# Tuning a minibinder against a lysozyme inhibitor

The starting design is a 94-residue helical minibinder that rests its first two helices on strands and loops of its target, the membrane-bound lysozyme inhibitor of c-type lysozyme from Enterobacterales. All structures and binding changes here are computed predictions, not observations.

Target sequence: MQYLKGCLLLALLYNANSFAETVNVLLRCENGVHAMMKDHKLSVEGMFNLPFEHVESNTSEQTTLVFADAHVEAKILLRHADTKFFLQDSDGRWIHCKANRITP

Starting design: MSEEEREKARIKLYLSSIKKRGGESEEVYREGQERLARILIKFESRRLPPGASEEERRRMEEEVRRRVERVASLPFEEFSKLSSEELLRLLFEA

This is the structural model for those sequences.
Amino acid sequence: MQYLKGCLLLALLYNANSFAETVNVLLRCENGVHAMMKDHKLSVEGMFNLPFEHVESNTSEQTTLVFADAHVEAKILLRHADTKFFLQDSDGRWIHCKANRITP
Amino acid sequence: MSEEEREKARIKLYLSSIKKRGGESEEVYREGQERLARILIKFESRRLPPGASEEERRRMEEEVRRRVERVASLPFEEFSKLSSEELLRLLFEA
């Protein structure tokens, strides 16, 4: 039983990273920010290209992904029930982003 | 929404990142400020008229760097006390 619990935790962490790895979307956010999440990176239009850093939270309702380099951090929230994407704005608020999927 | 408004939203997002990361060290803070200058130069380059000379381009870059200095001259402690909106206003005031 202990090995199954440990494997489940690793699978959850691995699946969250695989989710960020396999989700390719163009995001047009309500605050005017346009971004692309592709190939383990978040590219914010005309500014920065941030590698995936870690999953900040992963619940049955939502997953929060952190993309960052030494100077910049951006967070994307995925709400599972309706597959909606949100970008955290400069005040810490979650701004809805229209998403268009990109096939690999 | 205008292209100018979209640029400002992106700059505000970047300014908030400098506030979060610039406390790690003076080097990180200063590199963040230099990157801000390069981002603004990139945005302003799109506004140059077709056929702008190298000298016109250099004058634009110097003007952008003078504008950024209003923010970059702040020590991190002072920078971090200002909101991203207040910092944006400093960048774009005459």

Binder helix 1 runs from the target's Gly32, past Met47, Phe48 and Val72, to Glu73. Helix 2 meets the target's Met47, Asp69 and His71. Every swap is in the binder and is made on the running best, initially the starting design.

## 1. Ile11Glu

Does predicted binding survive Ile11Glu intact? No, it weakens sharply. Ile11, in helix 1, only grazes the target's Met47, yet the variant cannot be placed reliably on the target. A charge may be poorly tolerated beside this nonpolar spot.

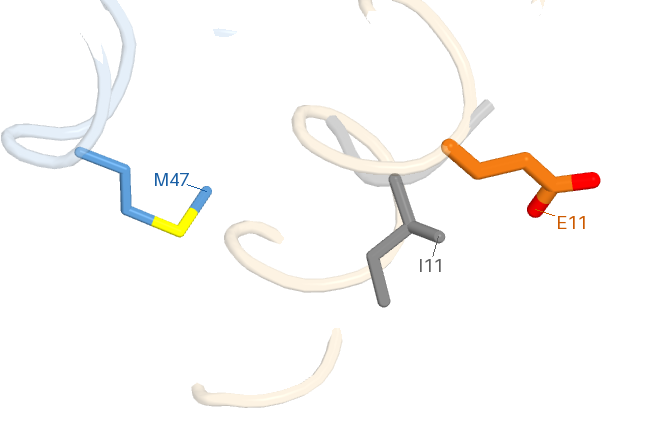
Ile11Glu beside target Met47, with the old side chain gray, the new one orange and the target blue. Only one of the repeated predictions is pictured each time, with dashes for its possible hydrogen bonds; the text counts only contacts that most of the models share.

## 2. Arg21Gly and Arg35Asn

If we make Arg21Gly and Arg35Asn, do we lose predicted affinity? Yes, it falls steeply. Binder Arg21 forms salt bridges with the target's Glu53 and Glu73, and Arg35 with its Asp69. Neutral replacements cannot keep these, and no convincing complex emerges. Either swap could be responsible.

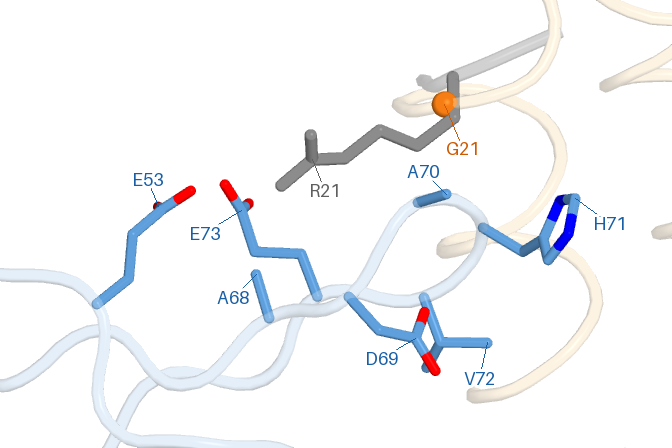
Arg21Gly near target Glu53, His71 and Glu73.

## 3. Arg21Gly and Val28Ala

Do Arg21Gly and Val28Ala compromise modelled binding relative to the running best? Yes, severely, leaving the binder's position uncertain. Val28, in helix 2, merely brushes the target's Ala70 and His71. Suspicion therefore falls on the glycine, which removes salt bridges and can loosen a helix, though it is not tested alone.

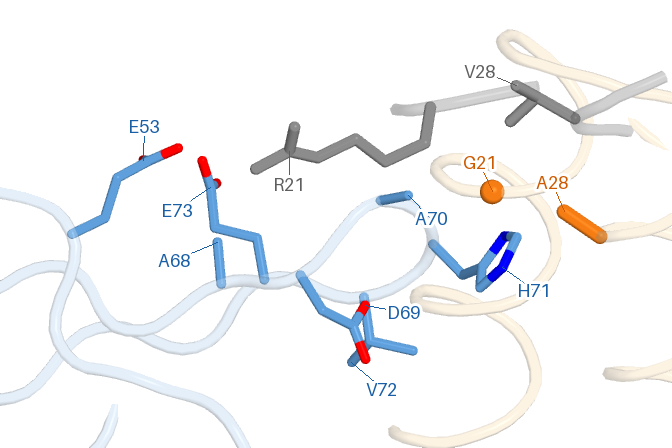
Arg21Gly and Val28Ala near target Glu53, Ala70, His71 and Glu73.

## 4. Arg6His and Arg35Tyr

Is binding expected to survive Arg6His and Arg35Tyr intact? No, it weakens greatly. Binder Arg6 rests against the target's Gly32, while Arg35 pairs with its Asp69. The variant has no dependable fit. Losing positive charge against an acidic surface is a plausible cause, but the swaps cannot be separated.

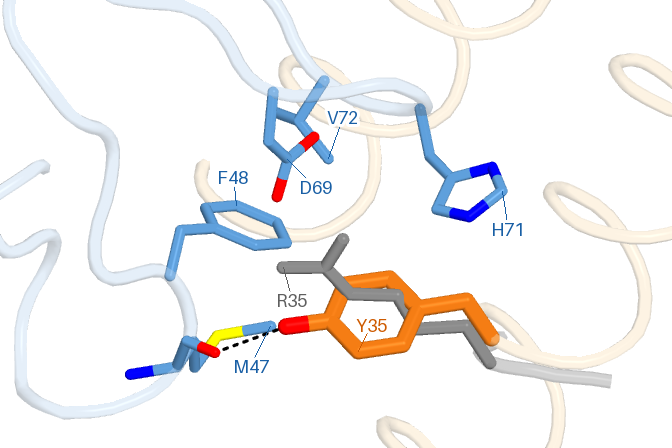
Arg35Tyr near target Phe48, Asp69 and His71.

## 5. Ile11Val and Arg21His

If we make Ile11Val and Arg21His, do we lose computed affinity? Yes, a great deal, and no clear binding arrangement remains. Valine trims a marginal contact with the target's Met47. Histidine, shorter than arginine and mostly neutral, probably cannot replace its pairing with target Glu53 and Glu73, although either swap may contribute.

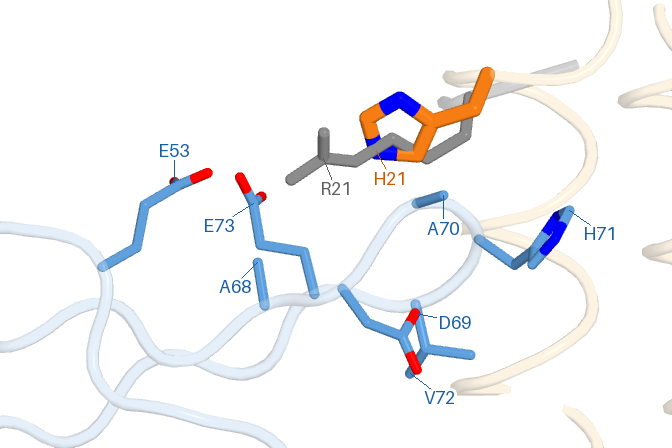
Arg21His near target Glu53, His71 and Glu73.

## 6. Tyr14Trp

Does Tyr14Trp compromise predicted binding? Yes, badly. Tyr14, in helix 1, nestles against the target's Met47, Phe48 and Val72. With tryptophan, the complex is no longer modelled with confidence. This hydrophobic patch seems selective about shape, and the larger ring may not fit.

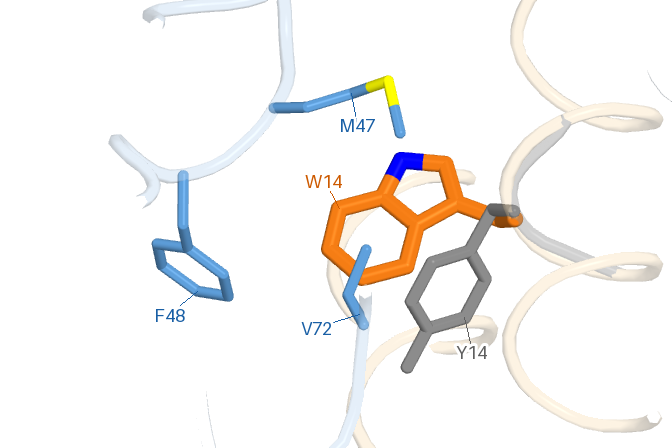
Tyr14Trp beside target Met47, Phe48 and Val72.

## 7. Val28Leu

Does modelled binding survive Val28Leu intact? Yes, essentially intact. Leucine, like valine, only skims the target's Ala70 and His71, so the extra carbon appears to add little. Without a gain, the swap is not kept.

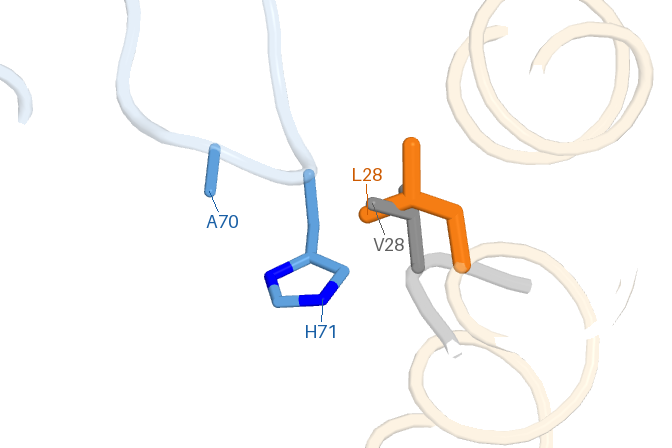
Val28Leu beside target Ala70 and His71.

## 8. Phe43Met

If we make Phe43Met, do we lose predicted affinity? No, it stays about level. Both side chains lean on the target's Met47 from helix 2, suggesting that nonpolar contact suffices without a ring. Binder Arg10 gains a salt bridge to target Glu45, while binder Glu3 brings a like charge near that same residue. The starting design remains the running best.

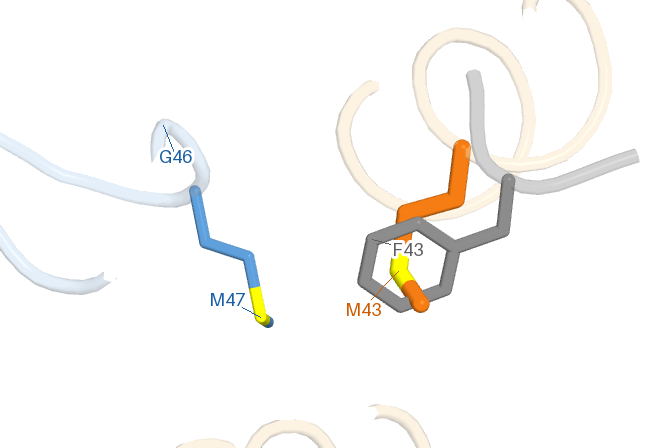
Phe43Met beside target Gly46 and Met47.

## 9. Arg21Lys

Does Arg21Lys compromise computed binding relative to the running best? No, it is a large improvement, and this variant becomes the running best. Lysine gives up arginine's salt bridges to target Glu53 and Glu73, stays against His71 and hydrogen-bonds to the backbone of Asp69. Binder Arg10 also settles against target Glu45. Lysine's compact charged tip may suit this loop better than arginine's broad one, while offering a reach that glycine and histidine lack.

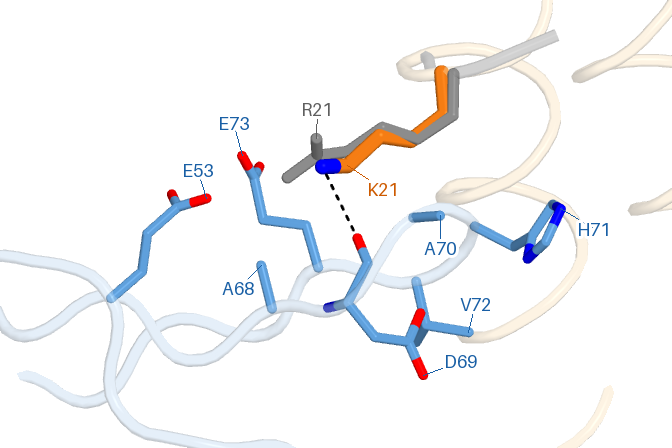
Arg21Lys near target Glu53, Asp69, His71 and Glu73.

## 10. Ser84Pro

Is binding predicted to survive Ser84Pro intact? Yes, with little change. Ser84, in helix 5, hardly reaches the target's Ser90. Proline makes fuller contact there without evident benefit, and is not carried forward.

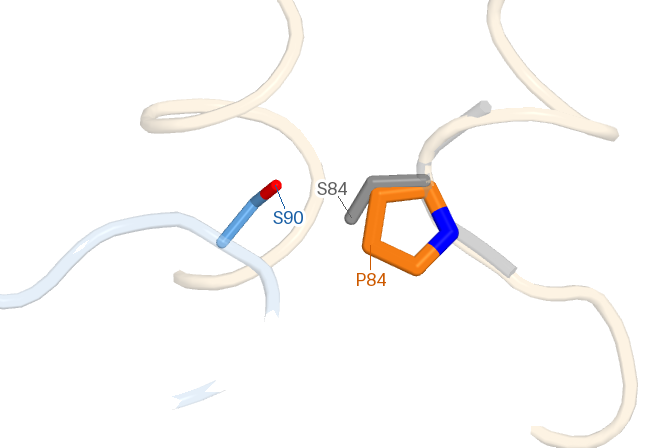
Ser84Pro beside target Ser90.

## 11. Ser16Tyr

If we make Ser16Tyr, do we lose modelled affinity? Yes, it drops sharply. Both serine and tyrosine lie against the target's Ser90 from helix 1, so the contacts do not explain the loss. The site may have too little room for a ring.

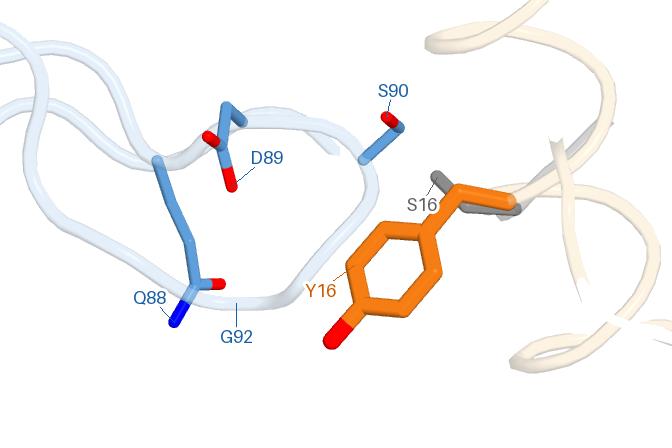
Ser16Tyr near target Gln88, Asp89 and Ser90.

## 12. Arg6Leu and Arg10Val

Do Arg6Leu and Arg10Val compromise predicted binding? Yes, heavily. In the running best, both arginines form salt bridges with target Glu45. Arg6 also hydrogen-bonds to the target's His34 and Gly32 backbone, while Arg10 bonds to the Glu45 backbone and lies along Val33, Val44 and Met47. Nonpolar replacements cannot supply the polar links, which probably explains why no trustworthy complex results. Each swap's share is unknown.

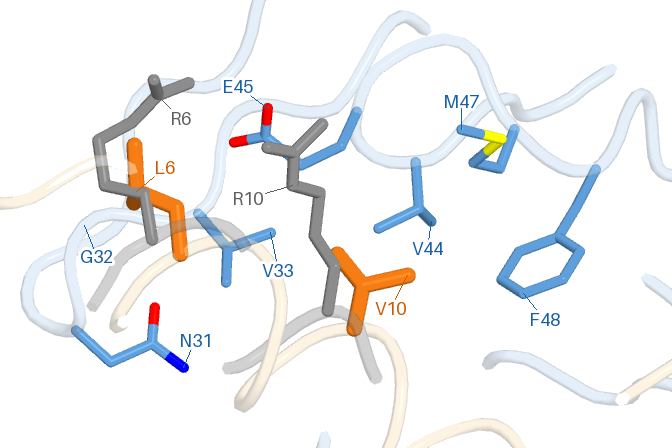
Arg6Leu and Arg10Val near target Gly32, Val33, Glu45 and Met47.

## 13. Ser17Glu

Does computed binding survive Ser17Glu intact? No, it weakens drastically, and the binder's placement becomes uncertain. Binder Ser17 sits against target Val72 and hydrogen-bonds to the backbone of Glu73. Glutamate likely crowds this close approach and brings negative charge toward an acidic residue.

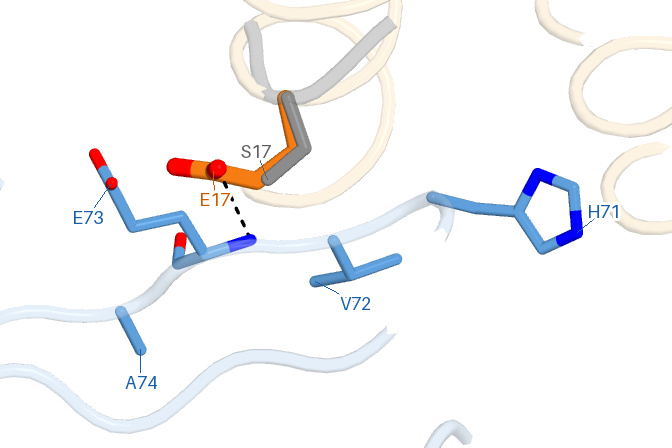
Ser17Glu beside target Val72 and Glu73.

## 14. Glu31Asn

If we make Glu31Asn, should we expect to lose affinity? Yes, the predicted fall is large. Glu31, in helix 2, presses against the target's His71 and hydrogen-bonds to it. Asparagine makes only glancing contact, suggesting that glutamate's reach, its charge or both are needed.

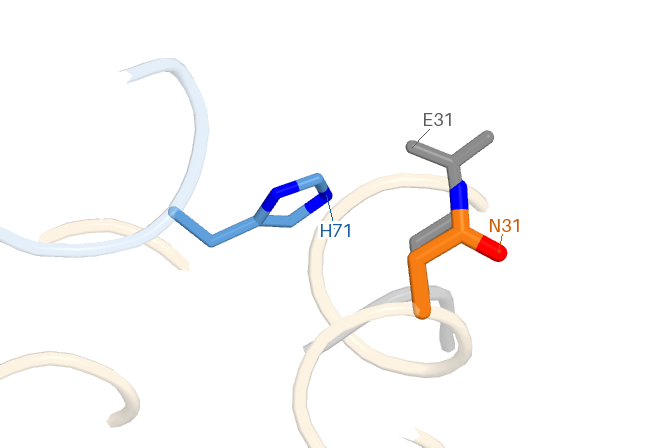
Glu31Asn beside target His71.

## 15. Arg35Asn

Does Arg35Asn compromise modelled binding relative to the running best? No, it roughly matches it, and is not kept. The salt bridge to target Asp69 gives way to a faint touch on His71, and binder Arg10 loses its packing against target Glu45. The bridge thus looks dispensable with Lys21 present. This hints that Arg21Gly drives the loss in variant 2, though the backgrounds differ.

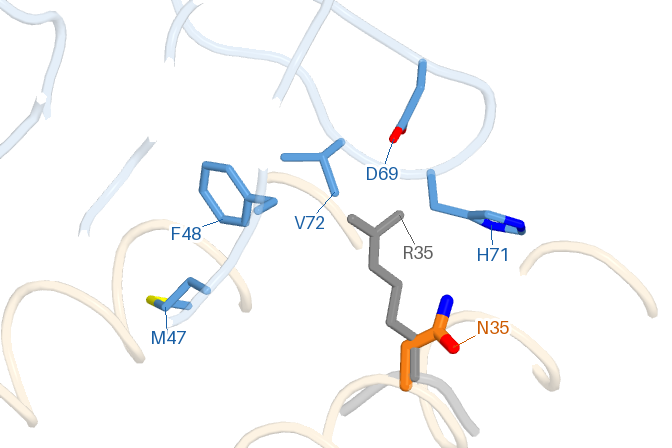
Arg35Asn near target Asp69 and His71.

## 16. Lys42Glu and Ser84Glu

Does predicted binding survive Lys42Glu and Ser84Glu intact? No, it weakens. Binder position 42 only grazes target Gly46 before and after. Glu84 makes closer contact with target Ser90 but sits near the negative Asp91. Repulsion there is plausible, although the charge reversal at 42 may also matter.

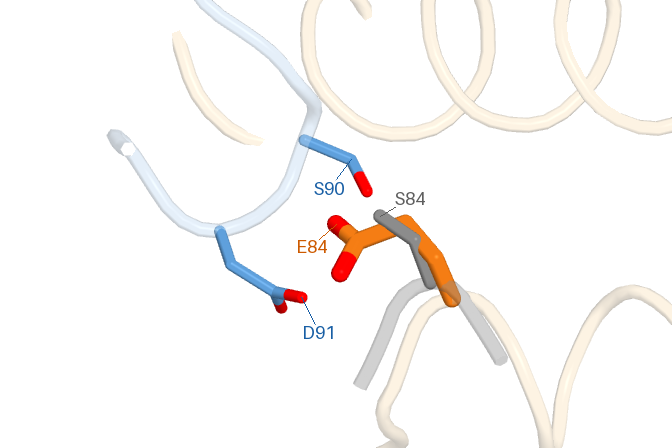
Ser84Glu beside target Ser90 and Asp91.

## 17. Ala9Ile and Ile18Met

If we make Ala9Ile and Ile18Met, do we lose computed affinity? No, we gain it, and both helix 1 swaps are kept. Ala9 scarcely meets the target's Asn31 and Val33, whereas isoleucine rests against Asn31. Position 18 only brushes target His71 either way.

Elsewhere, binder Lys21 gains contact with target Val72, and binder Arg35 meets and hydrogen-bonds to target His71. The binder's Met1 and Arg10 lose their packing against target Gly32 and Val33, respectively. Better filling at position 9 may help, but neither swap can be credited alone.

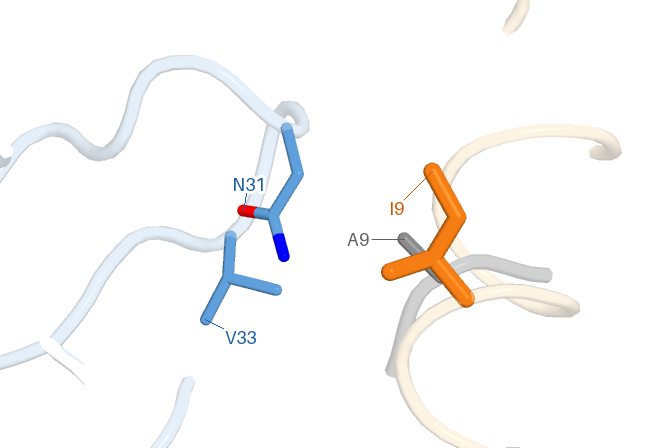
Ala9Ile beside target Asn31 and Val33.

## The best design and what the target wants

The best design is variant 17, which carries Ala9Ile, Ile18Met and Arg21Lys. It is predicted to bind far better than the start, with a confidently modelled interface.

Final sequence: MSEEEREKIRIKLYLSSMKKKGGESEEVYREGQERLARILIKFESRRLPPGASEEERRRMEEEVRRRVERVASLPFEEFSKLSSEELLRLLFEA

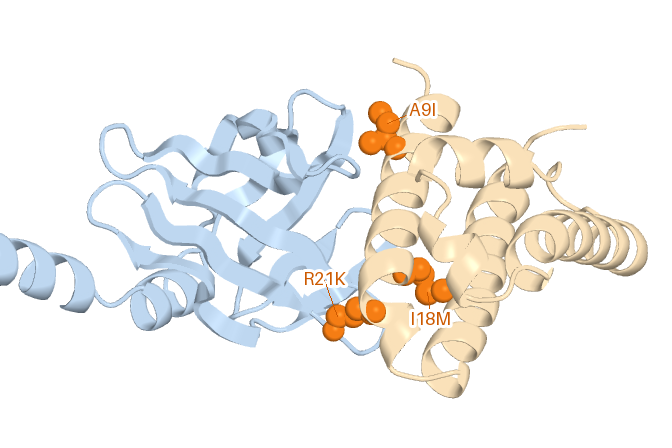
The final complex, with the target pale blue, the binder pale orange and the side chains changed by Ala9Ile, Ile18Met and Arg21Lys as orange spheres.

The predictions favor a close polar fit to the target's stretch from Asp69 to Glu73. On the binder, that means lysine at 21 for the Asp69 backbone, glutamate at 31 for His71 and a small serine at 17 for the Glu73 backbone. Binder Lys20 also pairs with Glu73, though it is never varied.

They also favor keeping binder Tyr14 against target Phe48 and Val72, and the arginines at 6 and 10 near target Gly32 and Glu45. Nonpolar side chains at binder positions 39 and 43 cover target Met47, and Ile9 with Met18 helps as a pair. Binder positions 28, 35, 43 and 84 each tolerate a single swap without gain.

The predictions disfavor glutamate at binder positions 11 or 17, or at 42 and 84 together. They also argue against extra bulk at 14 or 16, a shorter neutral residue at 31, and removing the arginines at 6 and 10 together.